# Mutational analysis of an antibody Fv against a bacterial protein-tyrosine-phosphatase

The target was a bacterial protein-tyrosine-phosphatase, an enzyme of the class that removes phosphate from phosphotyrosine.

Target sequence: MNAKSMRILFLCTRNSCRSIMAEAITNHYSNGRYLSFSAGSVPTGKVHPKALKTLANHDIKPNAPRSKSWNEFKSESIDLVITVCDQVARESCPIFLGHPKILHWSIPDPAKVKGSEMQINNGFEEVFSQLKQRIEKELLS

Starting Fv: VH: QITLKESGPTLVKPTQTLTLTCTVSGFSLADYEVHWIRQPPGKALEWLGVIYTSGTTSYNAAFMSRLTITKDNSKNQVVLTMNNMDPVDTATYYCARAADYSVYFAYWGQGTLVTVSS VL: DIQMTQSPSSLSASVGDRVTITCKASQDIDDYLAWYQQKPGKAPKLLIYDADDRATGVPDRFSGSGYGTDFTFTISSLQPEDIATYFCQQQVIGQSTFGQGTKLEIK

Predicted structure:
Amino acid sequence: MNAKSMRILFLCTRNSCRSIMAEAITNHYSNGRYLSFSAGSVPTGKVHPKALKTLANHDIKPNAPRSKSWNEFKSESIDLVITVCDQVARESCPIFLGHPKILHWSIPDPAKVKGSEMQINNGFEEVFSQLKQRIEKELLS
Amino acid sequence: QITLKESGPTLVKPTQTLTLTCTVSGFSLADYEVHWIRQPPGKALEWLGVIYTSGTTSYNAAFMSRLTITKDNSKNQVVLTMNNMDPVDTATYYCARAADYSVYFAYWGQGTLVTVSS
Amino acid sequence: DIQMTQSPSSLSASVGDRVTITCKASQDIDDYLAWYQQKPGKAPKLLIYDADDRATGVPDRFSGSGYGTDFTFTISSLQPEDIATYFCQQQVIGQSTFGQGTKLEIK
């Protein structure tokens, strides 16, 4: 039934916050229209705990979330690439089957937010809201 | 306590293959990537490459034709293999790990000097 | 591939002096830059990450600043134990690259 899902790869330099949330939000709300993944050019290897907490606050359970190199997708069939940070948009992606369309969303890095625990949590919630709004407008409408 | 330790030959002849082993302790290779960096005597550090938790690698383009990084999680070992060694490859070789939630190298091995000469 | 150019290549200063070292990237790297200290015969020690954040246990006399291509590392009051070579590193584009280093000596 969903053998025809459009395959989306979200890219960010670190693949720890923004691209993780974008993957999870898209998979959660797409009703099988999309199958999304995420990767980084220089991944941390660790998903940020507050990215996972923020998803959980919205009842979104990501499927085996992992910070990973875009080299894992080097020969994958990808229909759409979305870069979610400005730095990774300046880099050349690996070769994908099908020469996917490339979009860019300029999303601030929530891991750079400083201050109290509440201020940091609010930073992650704001980025979640921006990602969800972009996904709803540009992918789900 | 997090440690990394490089081991292998200290002398290699030109054209031979270098094999170095980084033995890690205090963390799992299933959870953290490991980098290789070298430093020619009196010169800047040169990043060689990384092996990620998945086993996926990324290499410095200047070395990628002759460089392979592999690992064995059960042995806590990361292995650097560099073909066709030349005297200009004489350097101290380090393995390193980033800090938690970071990509910057907080943990380094002591390094091992590899001399390439005939 | 990104070149990281440090200046000066060497510097001599007195205990208590303010020391400034610069690093220039050949293209925009946002704030994805680190500074390391290396003493002879030792592995490098991370001091500053993301241009201006001190690593754990690093004294507050060490600081960094910058964004884009131009970065500065400062020791606010030089101590005898600060004799070392200092390196910048970018960690954002394809592969990591290091500056040539600045050798810091005490007069």
């Amino acid at each position: 039934m969903n053998a025809k899902s459009m395959r989306i790869l979200f890219l960010c330099t670190r693949n720890s916050c923004r691209s993780i949330m974008a993957e999870a939000i898209t998979n959660h709300y797409s009703n099988g229209r999309y199958l999304s993944f995420s990767a980084g050019s220089v991944p941390t290897g660790k998903v940020h705990p507050k990215a996972l907490k923020t998803l959980a606050n919205h009842d979104i359970k990501p499927n085996a979330p992992r910070s990973k190199s875009w080299n894992e997708f080097k020969s994958e069939s990808i229909d759409l690439v979305i870069t979610v940070c400005d730095q990774v948009a300046r880099e050349s992606c690996p070769i994908f089957l099908g020469h996917p369309k490339i979009l860019h969303w300029s999303i601030p890095d929530p891991a750079k937010v400083k201050g109290s625990e509440m201020q940091i949590n609010n930073g992650f919630e704001e980025v979640f809201s921006q990602l969800k709004q972009r996904i709803e407008k540009e992918l789900l409408s | 306590q997090i440690t990394l330790k490089e081991s292998g030959p200290t002398l290699v002849k030109p054209t031979q293959t270098l094999t170095l082993t980084c033995t890690v302790s205090g963390f799992s290779l299933a959870d953290y990537e490991v980098h290789w960096i070298r430093q020619p005597p009196g010169k800047a550090l040169e990043w060689l490459g990384v092996i990620y938790t998945s086993g996926t690698t990324s290499y410095n383009a200047a070395f990628m034709s002759r460089l392979t990084i592999t690992k064995d999680n059960s042995k806590n070992q990361v292995v650097l293999t560099m073909n066709n060694m030349d005297p200009v490859d004489t350097a101290t070789y380090y393995c390193a790990r980033a800090a938690d939630y970071s990509v910057y190298f907080a943990y380094w091995g002591q390094g091992t000097l590899v001399t390439v000469s005939s | 591939d990104i070149q990281m150019t440090q200046s000066p290549s060497s510097l001599s200063a007195s205990v208590g002096d303010r020391v400034t070292i610069t690093c220039k990237a050949s293209q925009d790297i946002d704030d994805y830059l680190a500074w390391y200290q290396q003493k002879p015969g030792k592995a490098p020690k991370l001091l500053i990450y993301d241009a201006d954040d001190r690593a754990t246990g690093v004294p507050d006399r060490f600081s960094g600043s910058g964004y884009g291509t131009d970065f500065t590392f400062t020791i606010s009051s030089l101590q005898p134990e600060d004799i070392a070579t200092y390196f910048c590193q970018q960690q954002v584009i394809g592969q990591s690259t290091f500056g040539q280093g600045t050798k810091l000596e005490i007069k």

The site centred on Arg14 and the loop from Ser41 to Val47. It extended to Ser69, Asn71 and Glu72 under the heavy chain, and to Gln87, Arg90, Glu91, Lys112 and Lys114 under the light chain.

Antibody residues carry the prefix H: (heavy) or L: (light), while target residues have none. Numbering is sequential along each chain and follows no antibody scheme. All structures and binding outcomes came from computation, and none was measured. Each mutant was made from, and compared with, the best design so far, and its mutations were retained only where stated.

1. The first mutant combined H:V103P with L:I29L. In CDR-H3, H:Val103 had rested against Arg14, Val42 and Thr44, while L:Ile29 in CDR-L1 had only grazed Gln87. Predicted affinity fell sharply. The complex could not be modelled reliably, so there were no new contacts to inspect. Proline restricts the backbone and may have distorted CDR-H3, but its effect could not be separated from that of the leucine.

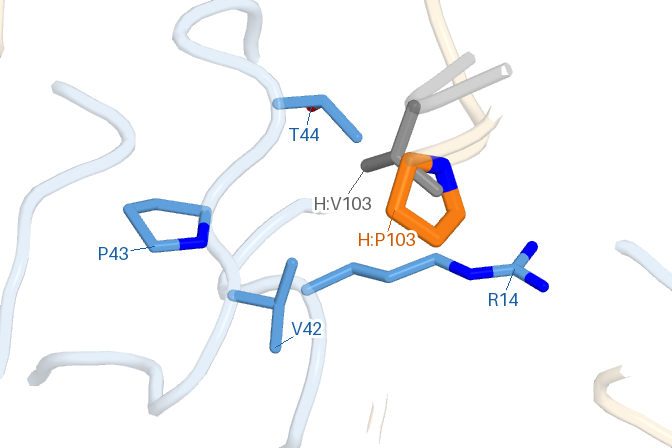
Close-up of H:V103P, with the old side chain in gray, the new one in orange and target residues Arg14, Val42, Pro43 and Thr44 in blue. Throughout, dashed lines are the polar contacts of just the one model drawn; a bond that most other predictions lack is treated as absent in the text.

2. H:E33F replaced a CDR-H1 glutamate that had made only glancing contact with Pro43, Thr44 and Gly45. The mutant was predicted to bind far more tightly and became the best design so far. The phenylalanine lay against all three residues. Elsewhere, H:Ser58 gained a hydrogen bond to Asn71, and L:Asp52 lost its salt bridge to Lys114. This uncharged stretch of loop probably suited a flat, nonpolar ring better than a carboxylate, which is costly to remove from water.

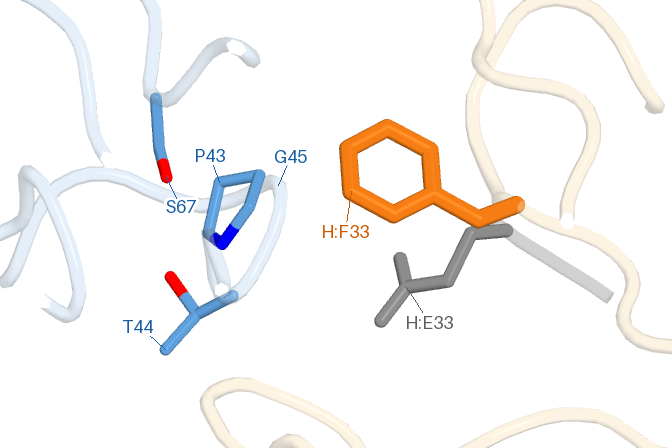
H:E33F beside target residues Pro43, Thr44, Gly45 and Ser67.

3. H:Y32I and H:V103W altered the CDR-H1 tyrosine lying along Lys46 and the valine touching Arg14, Val42 and Thr44. Together they were predicted to impair binding severely. The isoleucine scarcely reached Lys46, which paired with H:Asp100 but also lay near the like-charged H:Arg97. The tryptophan contacted Val42 and Pro43, hydrogen-bonding to the latter's backbone, but did not take over the packing on Arg14 and Thr44. H:Tyr104 also lost its hydrogen bond to Arg14, suggesting that the bulky ring fitted poorly.

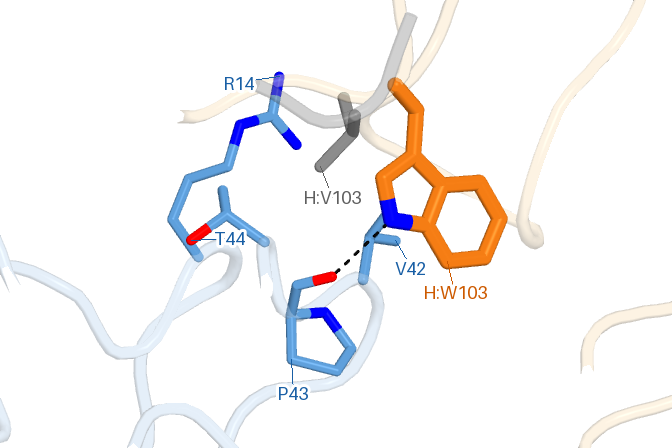
H:V103W with target residues Arg14, Val42, Pro43 and Thr44.

4. In CDR-L1, L:Y32K exchanged a tyrosine that had leaned on Arg14 and Gln87. Predicted affinity fell. The lysine kept contact with Arg14 but not Gln87, and new salt bridges from L:Asp52 and L:Asp53 to Lys112 did not compensate. The likely costs were the loss of the ring's broad surface and the placing of a positive charge beside an arginine.

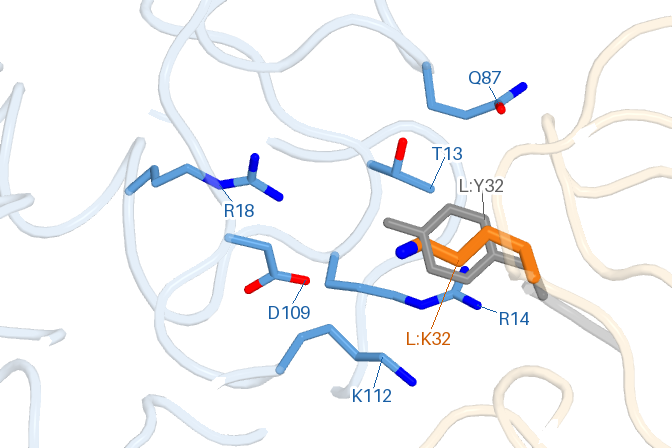
L:Y32K among target residues including Thr13, Arg14, Gln87 and Lys112.

5. L:D50Y and L:D53Y changed two CDR-L2 aspartates. L:Asp50 had lightly touched Arg14 and Lys112, and L:Asp53 had formed a salt bridge with Lys114. This mutant was predicted to bind far more weakly, and it gave no dependable structure of the complex. Replacing small, negative side chains with large, neutral ones plausibly spoiled the match to this basic patch, although neither mutation was tested alone.

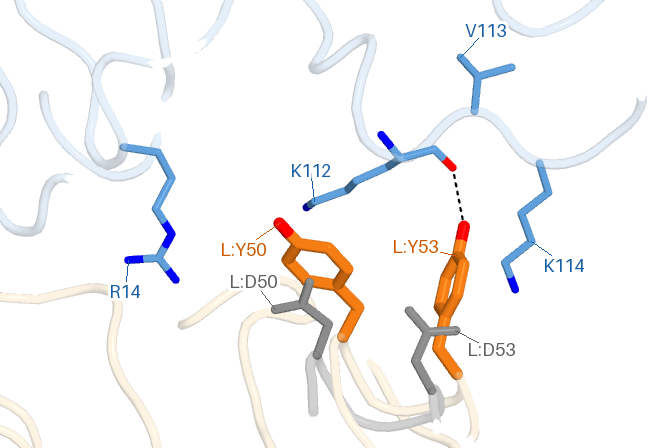
L:D50Y and L:D53Y with target residues Arg14, Lys112, Val113 and Lys114.

6. H:D31Q was paired with L:G94A. The backbone of H:Asp31 in CDR-H1 had hydrogen-bonded to Lys46, and L:Gly94 in CDR-L3 had brushed Ser41 and Val42. Predicted affinity rose, and both mutations were carried forward. The glutamine only skimmed Gly45 and Lys46, and the alanine remained as peripheral as the glycine. L:Asp52 regained its salt bridge to Lys114, while H:Thr56 lost contact with Glu72 and L:Asp28 lost a backbone hydrogen bond to Gln87. These shifts did not clearly explain the gain.

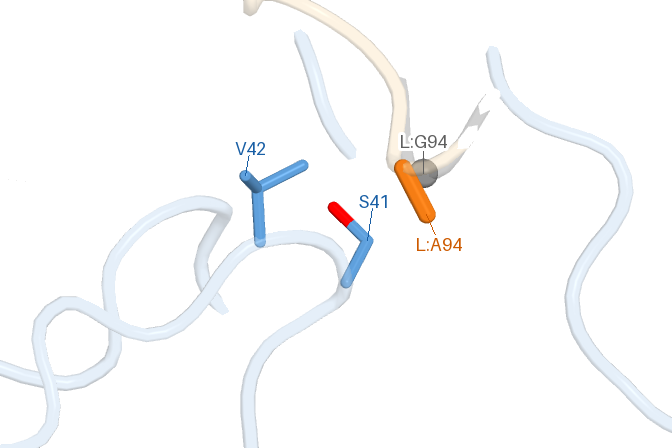
L:G94A beside target residues Ser41 and Val42.

7. H:Q31S and H:F33E replaced the glutamine at the edge of Gly45 and Lys46 and the ring covering Pro43, Thr44 and Gly45. The pair was predicted to impair binding. The serine made only faint contact with Lys46, as did the glutamate with Thr44, and H:Ser58 lost its bond to Asn71. Since mutant 2 had isolated the opposite exchange at H:33, loss of the ring was the likelier cause.

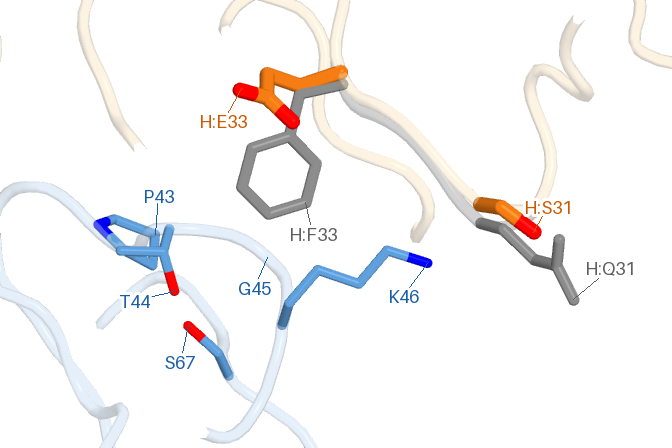
H:F33E and H:Q31S with target residues Pro43, Thr44, Gly45 and Lys46.

8. The next mutant carried H:A106E and L:I93T. H:Ala106 in CDR-H3 had made no consistent contact with the target, whereas L:Ile93 in CDR-L3 had rested on Glu91. Predicted affinity was essentially unchanged. The new glutamate also stayed clear of the target, and the threonine still met Glu91. A smaller, more polar branched side chain apparently sufficed there.

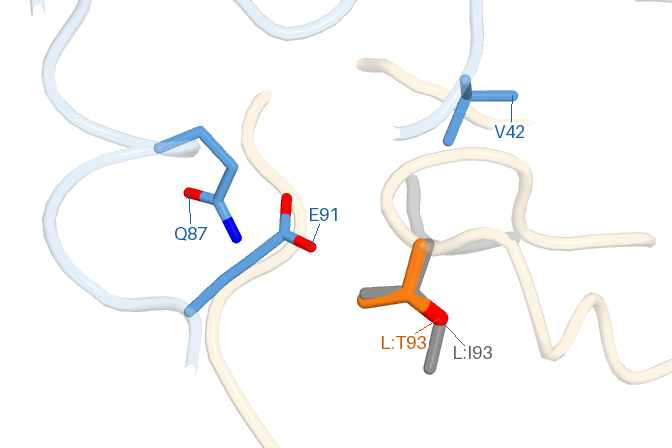
L:I93T with target residues Val42, Gln87 and Glu91.

9. H:F33N and L:V92L changed the phenylalanine over Pro43, Thr44 and Gly45 and a CDR-L3 valine that had touched Gln87. A large fall in predicted affinity followed. The asparagine hydrogen-bonded to the backbone of Pro43 but no longer covered the loop, while the leucine stayed against Gln87. The polar bond was probably a poor substitute for aromatic packing, though the larger leucine may also have contributed.

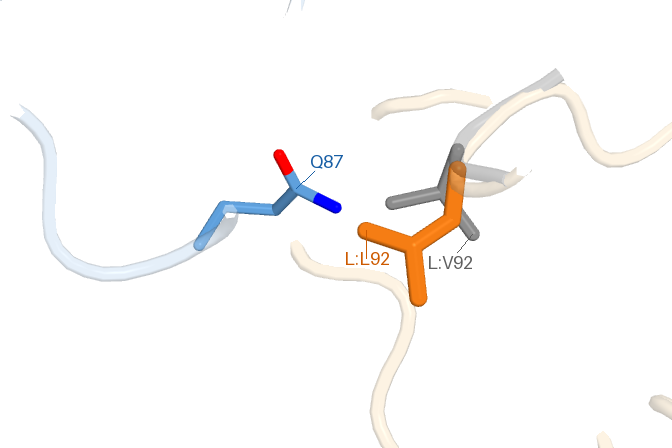
L:V92L beside target residue Gln87.

10. H:T57Y in CDR-H2 and L:Q91N in CDR-L3 altered residues that had hydrogen-bonded through their backbones, to Asn71 and Arg14 respectively. L:Gln91 had also touched Val42. The mutant was predicted to bind about as tightly as the best design so far. Both bonds survived, although the Val42 contact did not. Main-chain bonds can persist when side chains change, which probably accounted for the tolerance.

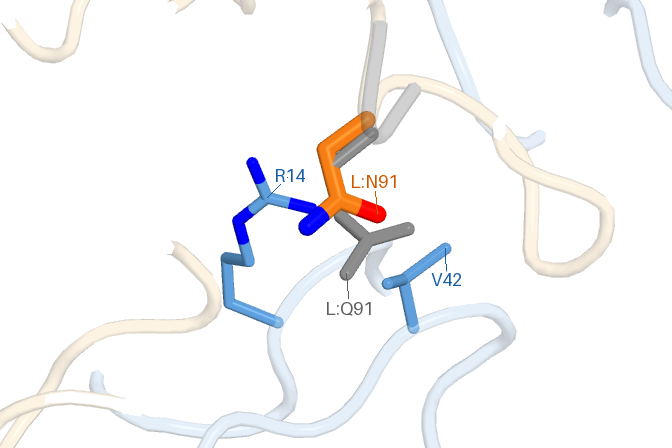
L:Q91N with target residues Arg14 and Val42.

11. H:Y52I replaced the CDR-H2 tyrosine that had bridged Pro43 and Ser69. This single mutation was predicted to impair binding greatly. The isoleucine lost both contacts and merely grazed Glu72. Its neighbours loosened too: H:Ser54 no longer lay against Glu72, and H:Thr56 and H:Thr57 lost their interactions with Asn71. The ring therefore seemed both to supply contact surface and to help seat the rest of CDR-H2.

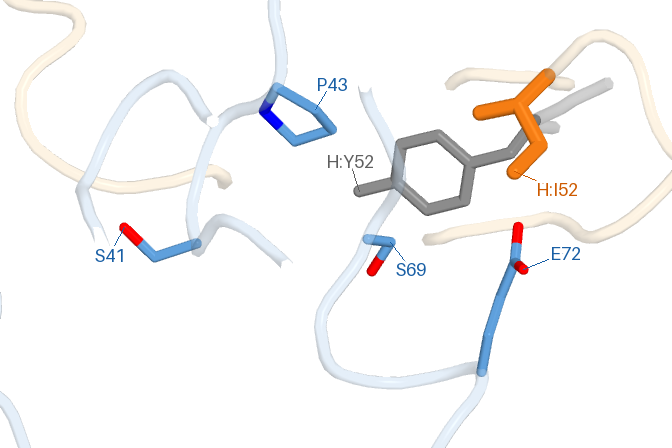
H:Y52I with target residues Ser41, Pro43, Ser69 and Glu72.

12. H:F33L was combined with H:V103I. The phenylalanine had covered Pro43, Thr44 and Gly45, and the valine had sat against Arg14, Val42 and Thr44. Predicted affinity dropped steeply. The leucine hardly reached the loop, suggesting that hydrophobicity without a broad ring was insufficient. The isoleucine kept the valine's partners, but Arg14 lost its hydrogen bond to H:Tyr104 and gained a salt bridge to L:Asp50. Either mutation could have contributed to the fall.

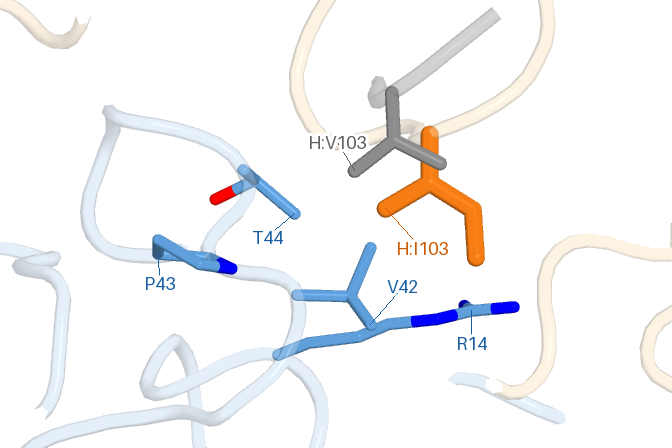
H:V103I with target residues Arg14, Val42, Pro43 and Thr44.

13. H:Y32I was next made alone, changing the tyrosine that lay along Lys46. Predicted affinity held steady. The isoleucine made little contact with the lysine, but a new salt bridge from H:Asp100 to Lys46 may have offset the loss. This result pointed to H:V103W as the main source of the fall in mutant 3.

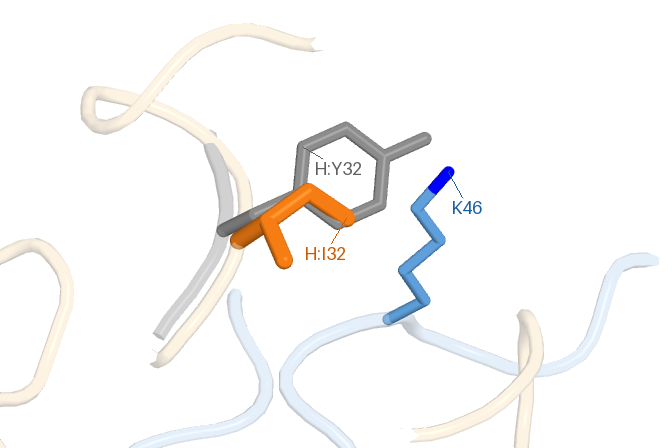
H:Y32I beside target residue Lys46.

14. H:V103T put a hydroxyl in place of one methyl group of the valine contacting Arg14, Val42 and Thr44. It was predicted to leave binding much as it was. The threonine kept these contacts and added a hydrogen bond to Arg14, while L:Gln91 lost touch with Val42. Size and shape appeared to matter more than polarity here, with the new bond perhaps just repaying the cost of desolvating the hydroxyl.

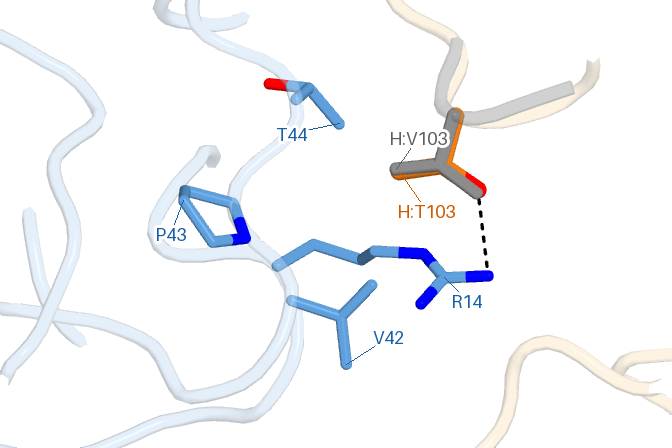
H:V103T with target residues Arg14, Val42, Pro43 and Thr44.

15. H:Y52N substituted a small amide for the ring resting on Pro43 and Ser69. The mutant was predicted to bind more weakly. The asparagine retained only a slight contact with Ser69, and H:Thr56 took over from H:Ser54 in packing against Glu72. Loss of the ring was again the likely cause. The penalty was smaller than with isoleucine, possibly because the neighbouring contacts with Asn71 survived.

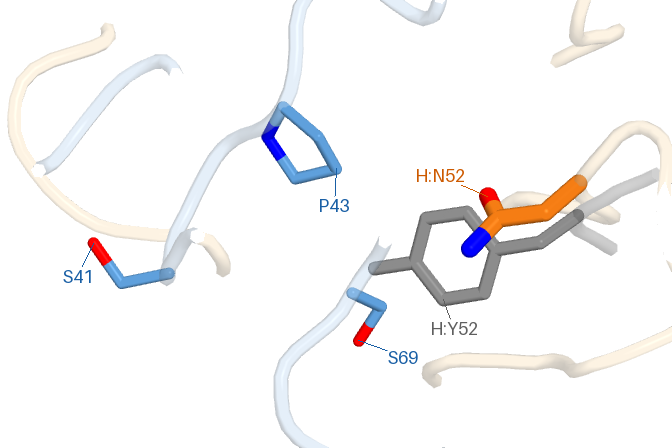
H:Y52N with target residues Ser41, Pro43 and Ser69.

16. H:T56V and L:V92A changed a CDR-H2 threonine touching Asn71 and the CDR-L3 valine touching Gln87. The pair was predicted to improve binding, and this mutant became the best design so far. H:Val56 contacted both Asn71 and Glu72. L:Ala92 stayed against Gln87 and added a hydrogen bond to it through its own backbone. L:Asp28 gained a salt bridge to Arg90 and L:Tyr32 reached Thr13, though H:Ser58 lost its bond to Asn71. The smaller alanine may have let the light chain settle closer, but the gain could not be assigned to either mutation alone.

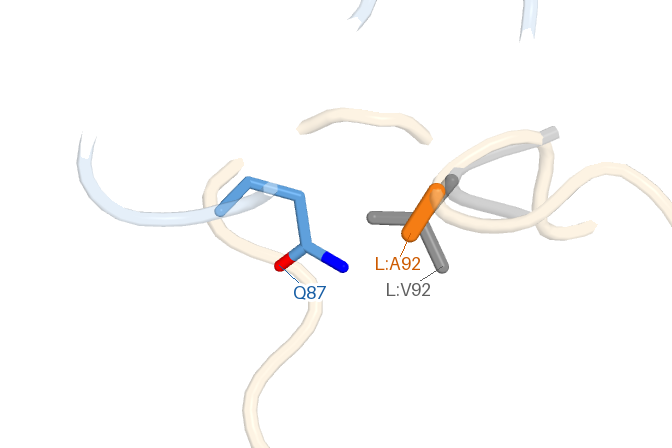
L:V92A beside target residue Gln87.

17. H:T57N and L:I93V replaced the threonine whose backbone bonded to Asn71 and the isoleucine resting on Glu91. There was no appreciable change in predicted affinity. Both interactions persisted, in keeping with the tolerance of these positions in mutants 8 and 10. H:Ser58 recovered its bond to Asn71 while L:Asp52 lost its salt bridge to Lys114, changes that may have cancelled out.

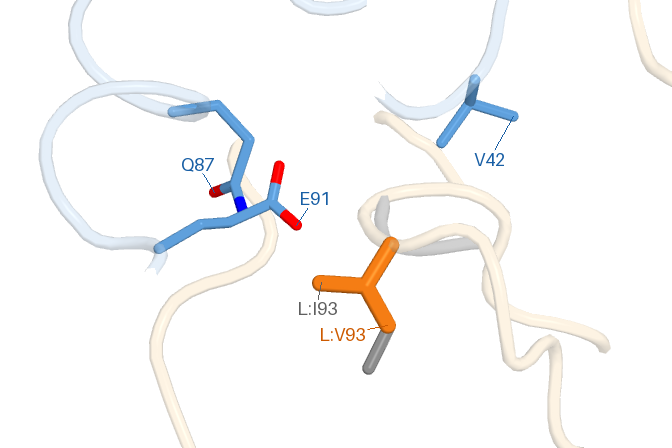
L:I93V with target residues Val42, Gln87 and Glu91.

The best design overall was mutant 16, which differed from the starting Fv by H:D31Q, H:E33F, H:T56V, L:V92A and L:G94A. It was predicted to bind far more tightly than the start, and its interface was modelled with confidence.

Final Fv: VH: QITLKESGPTLVKPTQTLTLTCTVSGFSLAQYFVHWIRQPPGKALEWLGVIYTSGVTSYNAAFMSRLTITKDNSKNQVVLTMNNMDPVDTATYYCARAADYSVYFAYWGQGTLVTVSS VL: DIQMTQSPSSLSASVGDRVTITCKASQDIDDYLAWYQQKPGKAPKLLIYDADDRATGVPDRFSGSGYGTDFTFTISSLQPEDIATYFCQQQAIAQSTFGQGTKLEIK

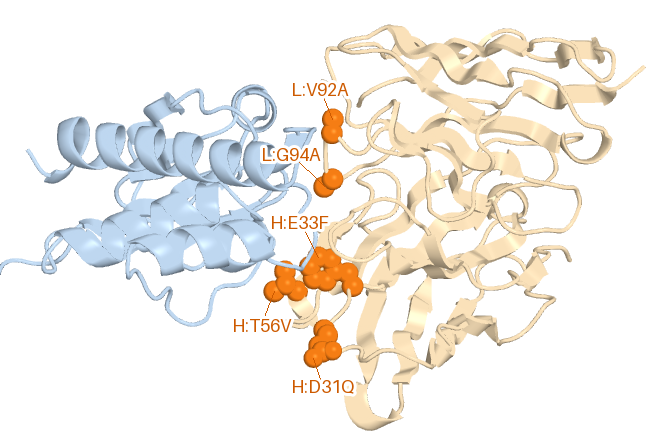
The whole final complex, with the target in pale blue, the antibody in pale orange and side chains that differ from the start as orange spheres.

Against this target, the predictions most clearly favored aromatic rings at three positions: H:Phe33 over Pro43 to Gly45, H:Tyr52 against Pro43 and Ser69, and L:Tyr32 beside Arg14 and Gln87. They favored a compact, branched valine or threonine at H:103, next to the hydrogen bond from H:Tyr104 to Arg14. Light-chain aspartates complemented Arg90, Lys112 and Lys114, although only L:Asp50 and L:Asp53 were tested, and only together. H:Val56 with L:Ala92, and H:Gln31 with L:Ala94, were favored as pairs, while H:32, H:57, H:106, L:91 and L:93 tolerated the substitutions tried.

The predictions argued against replacing the three rings with smaller or charged side chains, and against exchanging those two CDR-L2 aspartates for tyrosines. They also disfavored tryptophan at H:103 and, less certainly, proline or isoleucine there.